The target was a bacterial PilT domain protein with the sequence: MRLLLDTDALLWLLAGDPRLGAQARQEVEAAAELVVSAASLWEIAIKVSIGKLAALPGLPAVLAEAGVRRLGIEEEHLRRLESLPWHHRDPFDRLLIAQAQAEALTVLTADPAFGDYAVPARDARR

The starting design was an 82-residue minibinder with the sequence: SEAERLKRYISRAQFELYARLVHLAQLIRRGEPWEREIEELKRDIRREIRRVAGLSPSGVSSFKRLLSLVDEFVAEAERAAQ

Co-folded model of the target and the binder:
Amino acid sequence: MRLLLDTDALLWLLAGDPRLGAQARQEVEAAAELVVSAASLWEIAIKVSIGKLAALPGLPAVLAEAGVRRLGIEEEHLRRLESLPWHHRDPFDRLLIAQAQAEALTVLTADPAFGDYAVPARDARR
Amino acid sequence: SEAERLKRYISRAQFELYARLVHLAQLIRRGEPWEREIEELKRDIRREIRRVAGLSPSGVSSFKRLLSLVDEFVAEAERAAQ
């Protein structure tokens, strides 16, 4: 399974947060490929800049060394975003949905709104 | 293979050590005791360097980079805790 972590799932994994459930941790361990979007890194940078999150120095390099694939933002992702139905208003999550559709990825997320889209999702809290 | 097992070991160890650093930075921000835990983390990272020395030059480089990040994390967390 090629698993795209949403921003919250990534942060919970990094912090050892129990909100990331035991089954979700097993799915991360067993995934053939773990993927993190540049959109999530961008969202994290914004949250740090406004004081909502502690800085995470070296995060992109650590993810790369751990074998996590960094997914850039491609033109096809943006074209899909332009036509994405408005079930969800969070711009970062909307881009993640578009990327998951374009790249045929399964999303690990705790947000039930992902279920309103044609994208496979796994529950991060389980 | 042994090479694949070593690579997976290094990747997981690095991720776990980084996660410990993230958690400790949160303790520092909250004003909780941290200095002993940071010294333990540094010791553990140095142990990983010794463990893979001669086996994986890229692994040594990765753990050394992580070790240098510890001081950076502490400095950032102390600034934020003012």

The site combined nonpolar target residues in helices (Leu13, Leu14, Val62, Ala66), a loop from Ala54 to Gly58, and the acidic Glu29 and Glu65. The binder faced it with helices 1 and 3. All structures and binding effects described here were computed, not measured. Each step mutated the baseline, the best binder up to that point.

Step 1 combined Ser11Ile and Arg29Val in helix 1. Ser11 had hydrogen-bonded to the backbone of target Glu65 and touched Ala66, while Arg29 had rested on target Ala54. Relative to the start, predicted binding was far better, and both mutations were kept. Ile11 only grazed target Glu29 and Val29 made no lasting contact, but binder Arg8 now reached target Glu29 and Ala30. Binder Tyr18 gained packing against target Pro57 while losing Leu59 and a hydrogen bond to Leu56. The helix may have settled more favorably, though neither mutation could be credited alone.

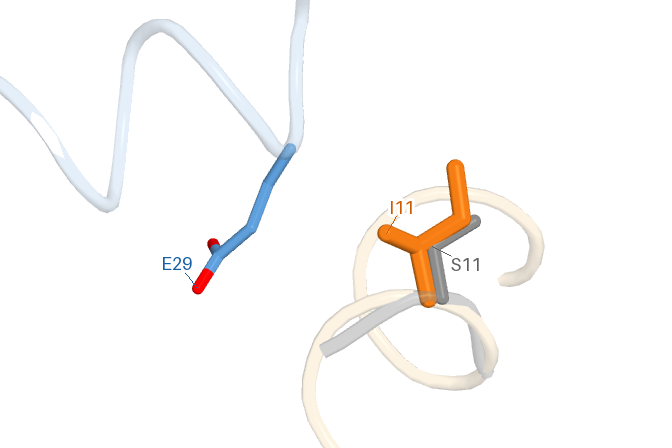
Ser11Ile near target Glu29, with the old binder laid onto the new pose (old side chain gray, new orange, target residues blue). In every panel, a dashed line is a polar contact in that particular model; some don't hold up in repeat predictions, and the text doesn't count them.

Step 2 paired Val22Leu in helix 1 with Ser62Arg in helix 3. Val22 had touched target Ala15 and Leu56, and Ser62 had hydrogen-bonded to the side chain and backbone of target Glu65. With both introduced, the computed verdict was severe impairment. Leu22 additionally reached target Leu14 and Pro57, while Arg62 lay against Glu65, keeping only the backbone bond. Crowding by either larger residue was a possible cause.

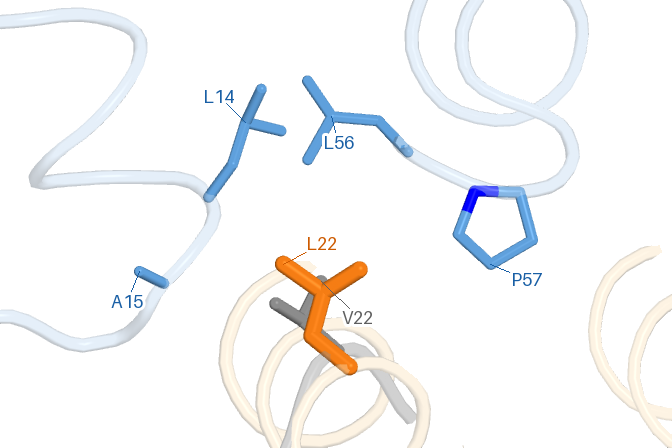
Val22Leu among target Leu14, Ala15, Leu56 and Pro57.

Step 3 made Arg8Met and Ala19Phe in helix 1, where Arg8 had contacted target Glu29 and Ala30, and Ala19 target Ala15. In summary, the prediction was a large setback. The variant could not be placed reliably on the target. A phenyl ring may not have fitted where alanine sat, but the loss of Arg8 could also have mattered.

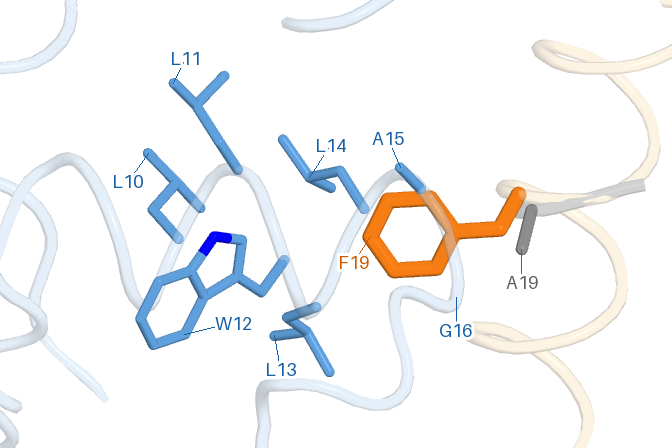
Ala19Phe laid onto the earlier pose, beside target residues Leu10 through Gly16.

Step 4 made Lys7Arg in helix 1, whose lysine had only brushed target Ala32. Against the baseline, the variant won on predicted affinity and was carried forward. Arg7 kept the positive charge but had no persistent target partner, so the contacts did not explain the gain.

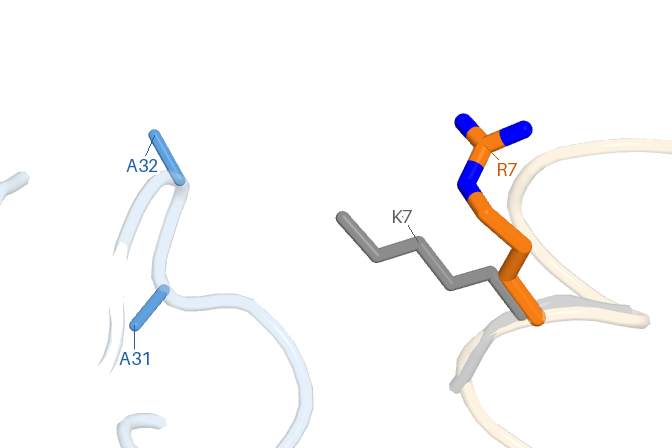
Lys7Arg near target Ala31 and Ala32.

Step 5 made Leu69Val in helix 3, where leucine had rested on target Gly58. Modelled binding was better, and this became the baseline. Val69 lightly touched target Pro57, Gly58 and Ala61, and binder Gln14 lost a hydrogen bond to the target's Glu65 backbone. The shorter side chain may have sat more easily against the loop in this particular background.

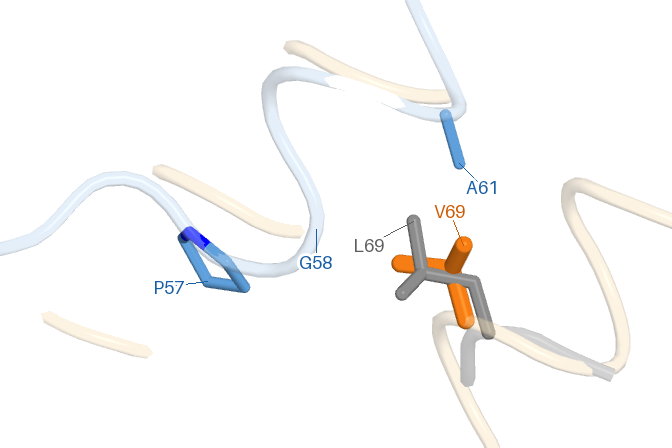
Leu69Val beside target Pro57, Gly58 and Ala61.

Step 6 combined Phe15Met in helix 1 with Leu66Gln in helix 3. Phe15 had lain against target Leu13, Leu14 and Ala66, whereas Leu66 had scarcely reached target Val62. Introducing the pair was predicted to impair binding greatly. Met15 kept the leucines but lost Ala66, Gln66 had no stable contact, and binder Arg8 and Arg12 lost packing against target Ala30 and Glu29, respectively. Methionine probably covered the nonpolar patch less fully, although the polar glutamine might also have disturbed the binder's own packing.

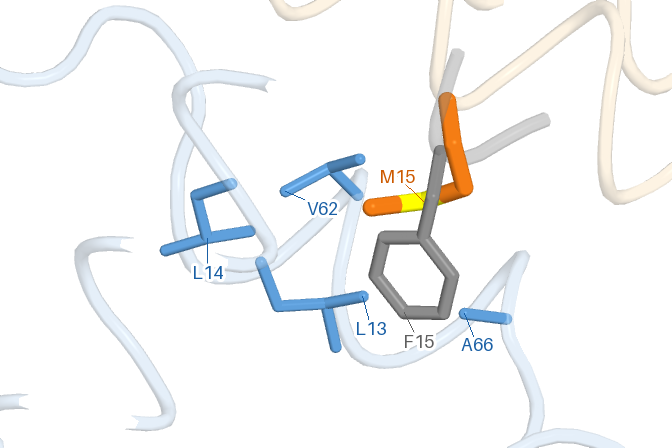
Phe15Met with target Leu13, Leu14, Val62 and Ala66.

Step 7 combined the reversion Val29Arg with Ser62Ala. Val29 had lacked a steady partner, and Ser62 had hydrogen-bonded to target Glu65. The computed result amounted to an improvement, and both mutations were retained. Arg29 again met target Ala54, and Ala62 only skimmed Glu65, which now accepted a hydrogen bond from binder Ser61. Binder Val69 also settled against target Gly58. Renewed loop contact and the substitute hydrogen bond may both have helped.

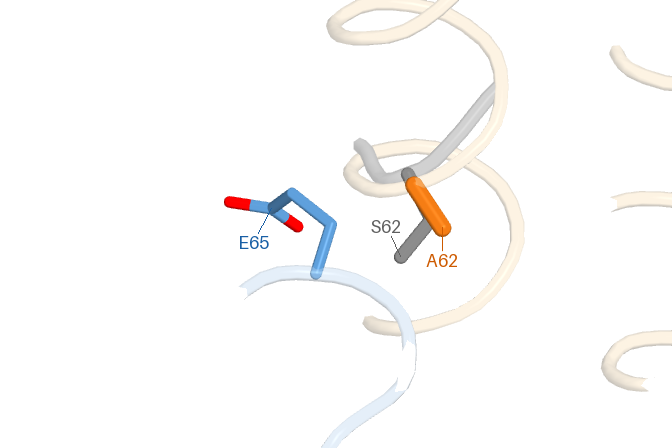
Ser62Ala beside target Glu65.

Step 8 made Ser61Arg, replacing the helix 3 serine now bonded to target Glu65. The variant tied with the baseline on predicted affinity and was not adopted. Despite its complementary charge, Arg61 hardly touched Glu65, which suggested that the serine's hydrogen bond was dispensable or offset by loose electrostatic attraction.

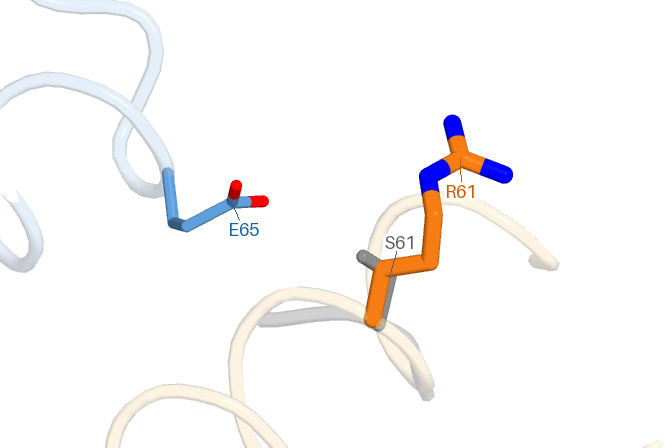
Ser61Arg beside target Glu65.

Step 9 coupled Ser61Arg with Val69Leu. Ser61 had bonded to target Glu65, and Val69 had contacted target Pro57 and Gly58. Modelled binding was about equivalent, so the baseline stood. Leu69 kept those loop contacts, Arg61 again grazed Glu65, and binder Gln14 bonded to that glutamate's backbone. Valine's earlier advantage over leucine therefore seemed to depend on context.

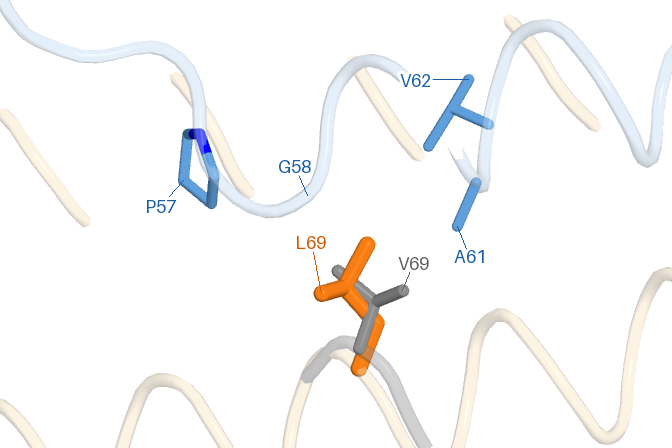
Val69Leu with target Pro57, Gly58, Ala61 and Val62.

Step 10 made Arg12Asn in helix 1, where arginine had packed against target Glu29 and formed a salt bridge with it. With asparagine in place, the predicted verdict was impairment. Asn12 still touched Glu29 but, being shorter and neutral, could not form the ion pair, which likely explained the loss.

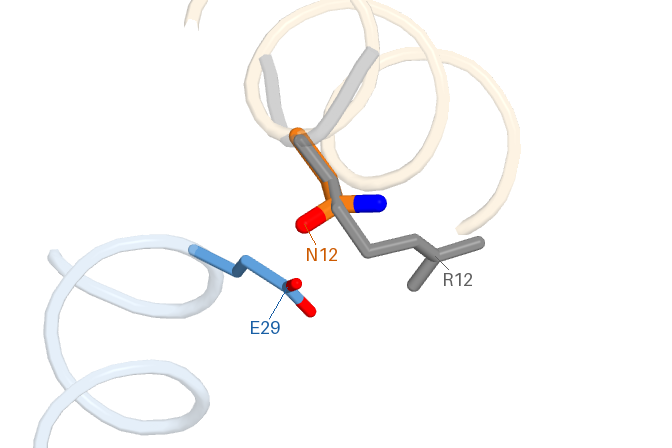
Arg12Asn beside target Glu29.

Step 11 made Ala19Asp, at the alanine lying against target Ala15. Overall, this was a predicted setback. The binder adopted a different pose, with Asp19 hydrogen-bonded to the backbone of target Gly58. A carboxylate was probably costly to bury at the original, close nonpolar contact.

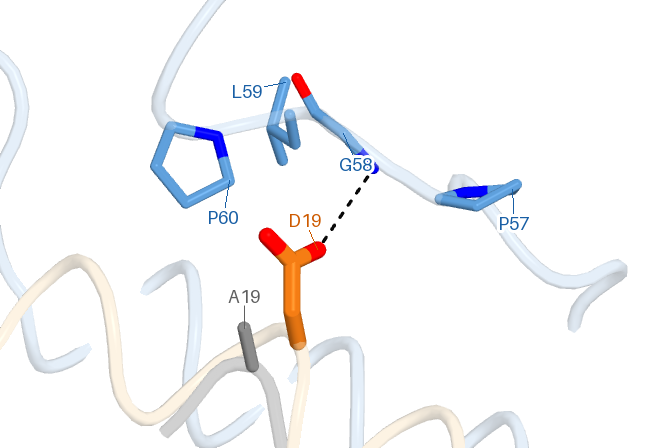
Ala19Asp near target Pro57, Gly58, Leu59 and Pro60, with the old binder laid onto the new pose.

Step 12 made Ile11Asn, at a residue that had only brushed target Glu29. Against the baseline, the variant lost heavily on predicted affinity. Asn11 made marginal contact with target Ala66, a change too small to explain the effect. Together with step 1, the result suggested a preference for a nonpolar residue here, and asparagine's low helix propensity may have added to the cost.

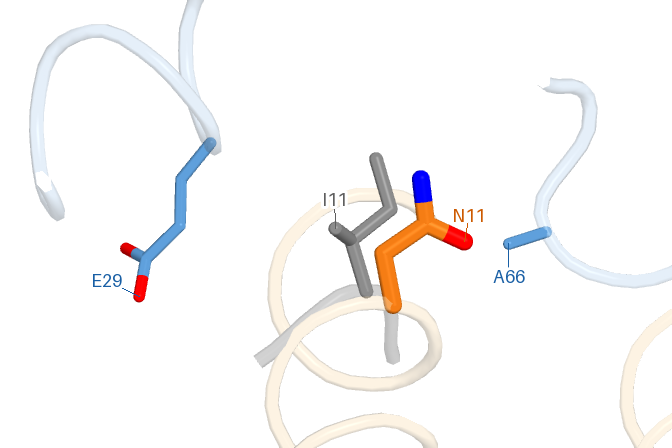
Ile11Asn with target Glu29 and Ala66.

Step 13 paired Ile38Ala in helix 2 with Val69Leu. Ile38 had made no lasting target contact, while Val69 had touched target Pro57 and Gly58. Computed binding was roughly equivalent, leaving the baseline in place. Ala38 likewise had no partner, and Leu69 kept only Gly58. Binder Arg29 exchanged its contact with target Ala54 for a hydrogen bond to the Ala55 backbone, and binder Val22 lost target Ala15. The interface appeared to tolerate such small rearrangements.

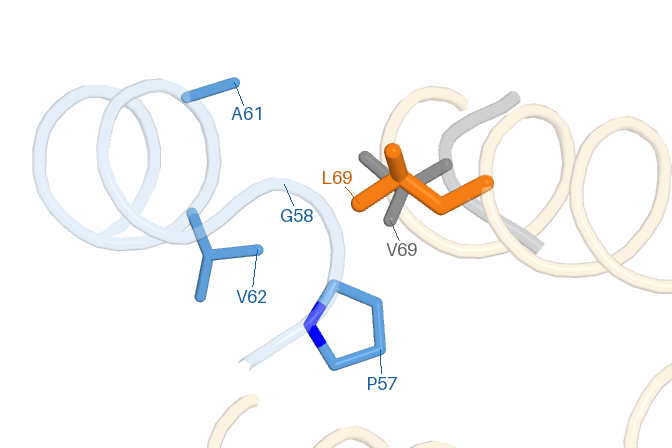
Val69Leu near target Pro57, Gly58, Ala61 and Val62.

Step 14 combined Arg12Ser and Phe15Asp. Arg12 had formed the salt bridge to target Glu29, and Phe15 had covered target Leu13, Leu14 and Ala66. Once both were introduced, the modelled verdict was severe impairment. No dependable pose emerged, plausibly because the pair removed an ion pair while presenting a charge to a hydrophobic patch.

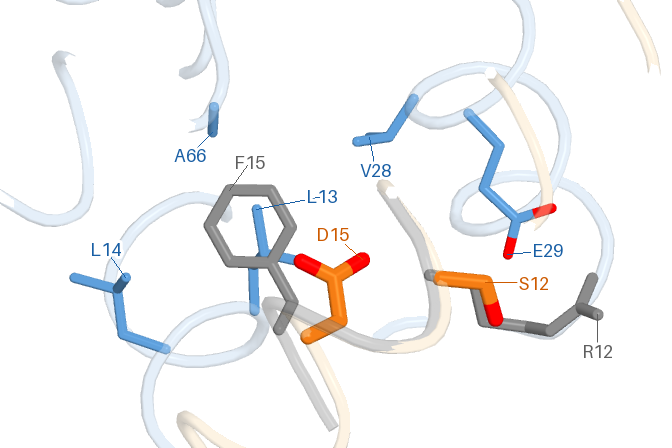
Phe15Asp and Arg12Ser laid onto the earlier pose, with target Leu13, Leu14, Val28, Glu29 and Ala66.

Step 15 made Arg8Lys and Val69Tyr. Arg8 had leaned on target Glu29 and Ala30, and Val69 on target Pro57 and Gly58. In sum, the prediction was a major setback. Lys8 retained only Ala30, while Tyr69 contacted target Gly58 and Ala61 but left Pro57. The ring may have been too bulky beside the loop, or lysine a poorer partner for Glu29; the two effects were not separated.

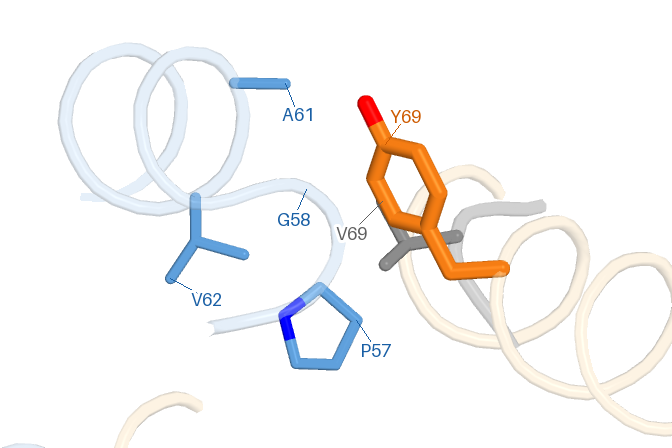
Val69Tyr with target Pro57, Gly58, Ala61 and Val62.

Step 16 paired Phe15Trp with Phe73Leu in helix 3. Phe15 had contacted target Leu13, Leu14 and Ala66, and Phe73 target Pro57. The variant drew level with the baseline on expected affinity and was not kept. Trp15 held the same patch and extended to target Val68, whereas Leu73 had no stable contact. The patch seemed to accept a larger aromatic ring, although opposing effects could have cancelled.

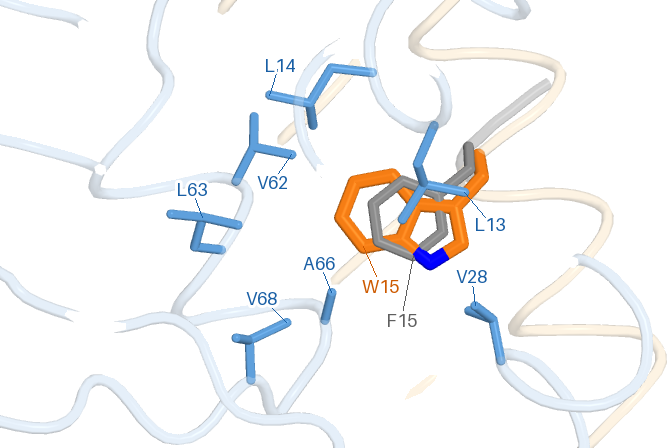
Phe15Trp among target Leu13, Leu14, Val28, Val62, Leu63, Ala66 and Val68.

Step 17 combined Ala13Arg in helix 1 with Phe73Ala. Ala13 had lacked a regular target partner, and Phe73 had rested on target Pro57. Predicted binding was about equivalent, and the baseline remained. Arg13 did not engage the target and Ala73 still touched Pro57, while binder Val22 and Arg29 lost target Ala15 and Ala54, respectively. The ring at position 73 thus appeared unnecessary.

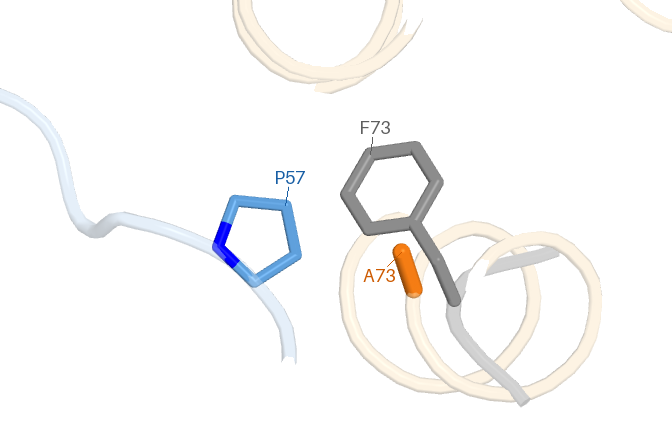
Phe73Ala beside target Pro57.

The best design overall was the baseline set in step 7, carrying Lys7Arg, Ser11Ile, Ser62Ala and Leu69Val, with Arg29 restored. It ranked far above the start in predicted binding, and its interface was modelled with confidence. Its sequence was: SEAERLRRYIIRAQFELYARLVHLAQLIRRGEPWEREIEELKRDIRREIRRVAGLSPSGVSAFKRLLSVVDEFVAEAERAAQ

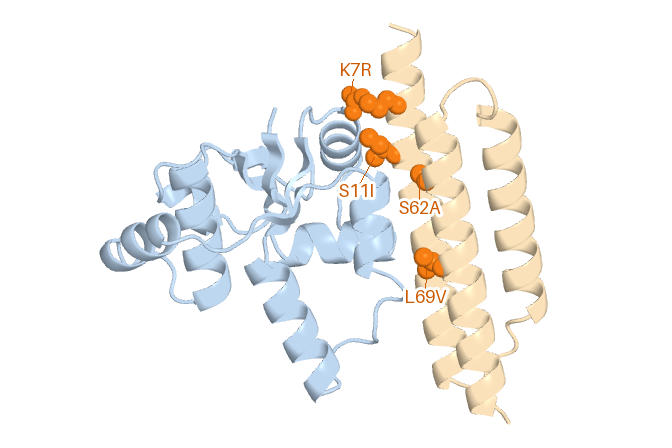
The final complex, with the target pale blue, the binder pale orange and side chains differing from the start as orange spheres.

Taken together, the predictions favored a largely nonpolar face on binder helix 1. An aromatic residue at position 15 covered target Leu13, Leu14 and Ala66, and a small Ala19 met target Ala15. Binder Tyr18, never varied, contacted target Leu14 and Val62 and bonded to the Pro57 backbone, while binder Leu21, Val22 and Arg29 followed the target loop. Near target Glu29, the favored binder residues were a salt-bridging Arg12, Arg8 and a nonpolar Ile11, with Arg7 preferred for unclear reasons. On helix 3, valine or leucine at position 69 suited target Pro57 and Gly58, whereas positions 61 and 73 were permissive.

The predictions disfavored asparagine at binder positions 11 and 12 and aspartate at 19. On the weaker evidence of paired mutations, they also argued against giving up Arg8 or the aromatic ring at 15, placing a polar residue at 66, or using bulky replacements such as Phe19, Leu22, Arg62 and Tyr69.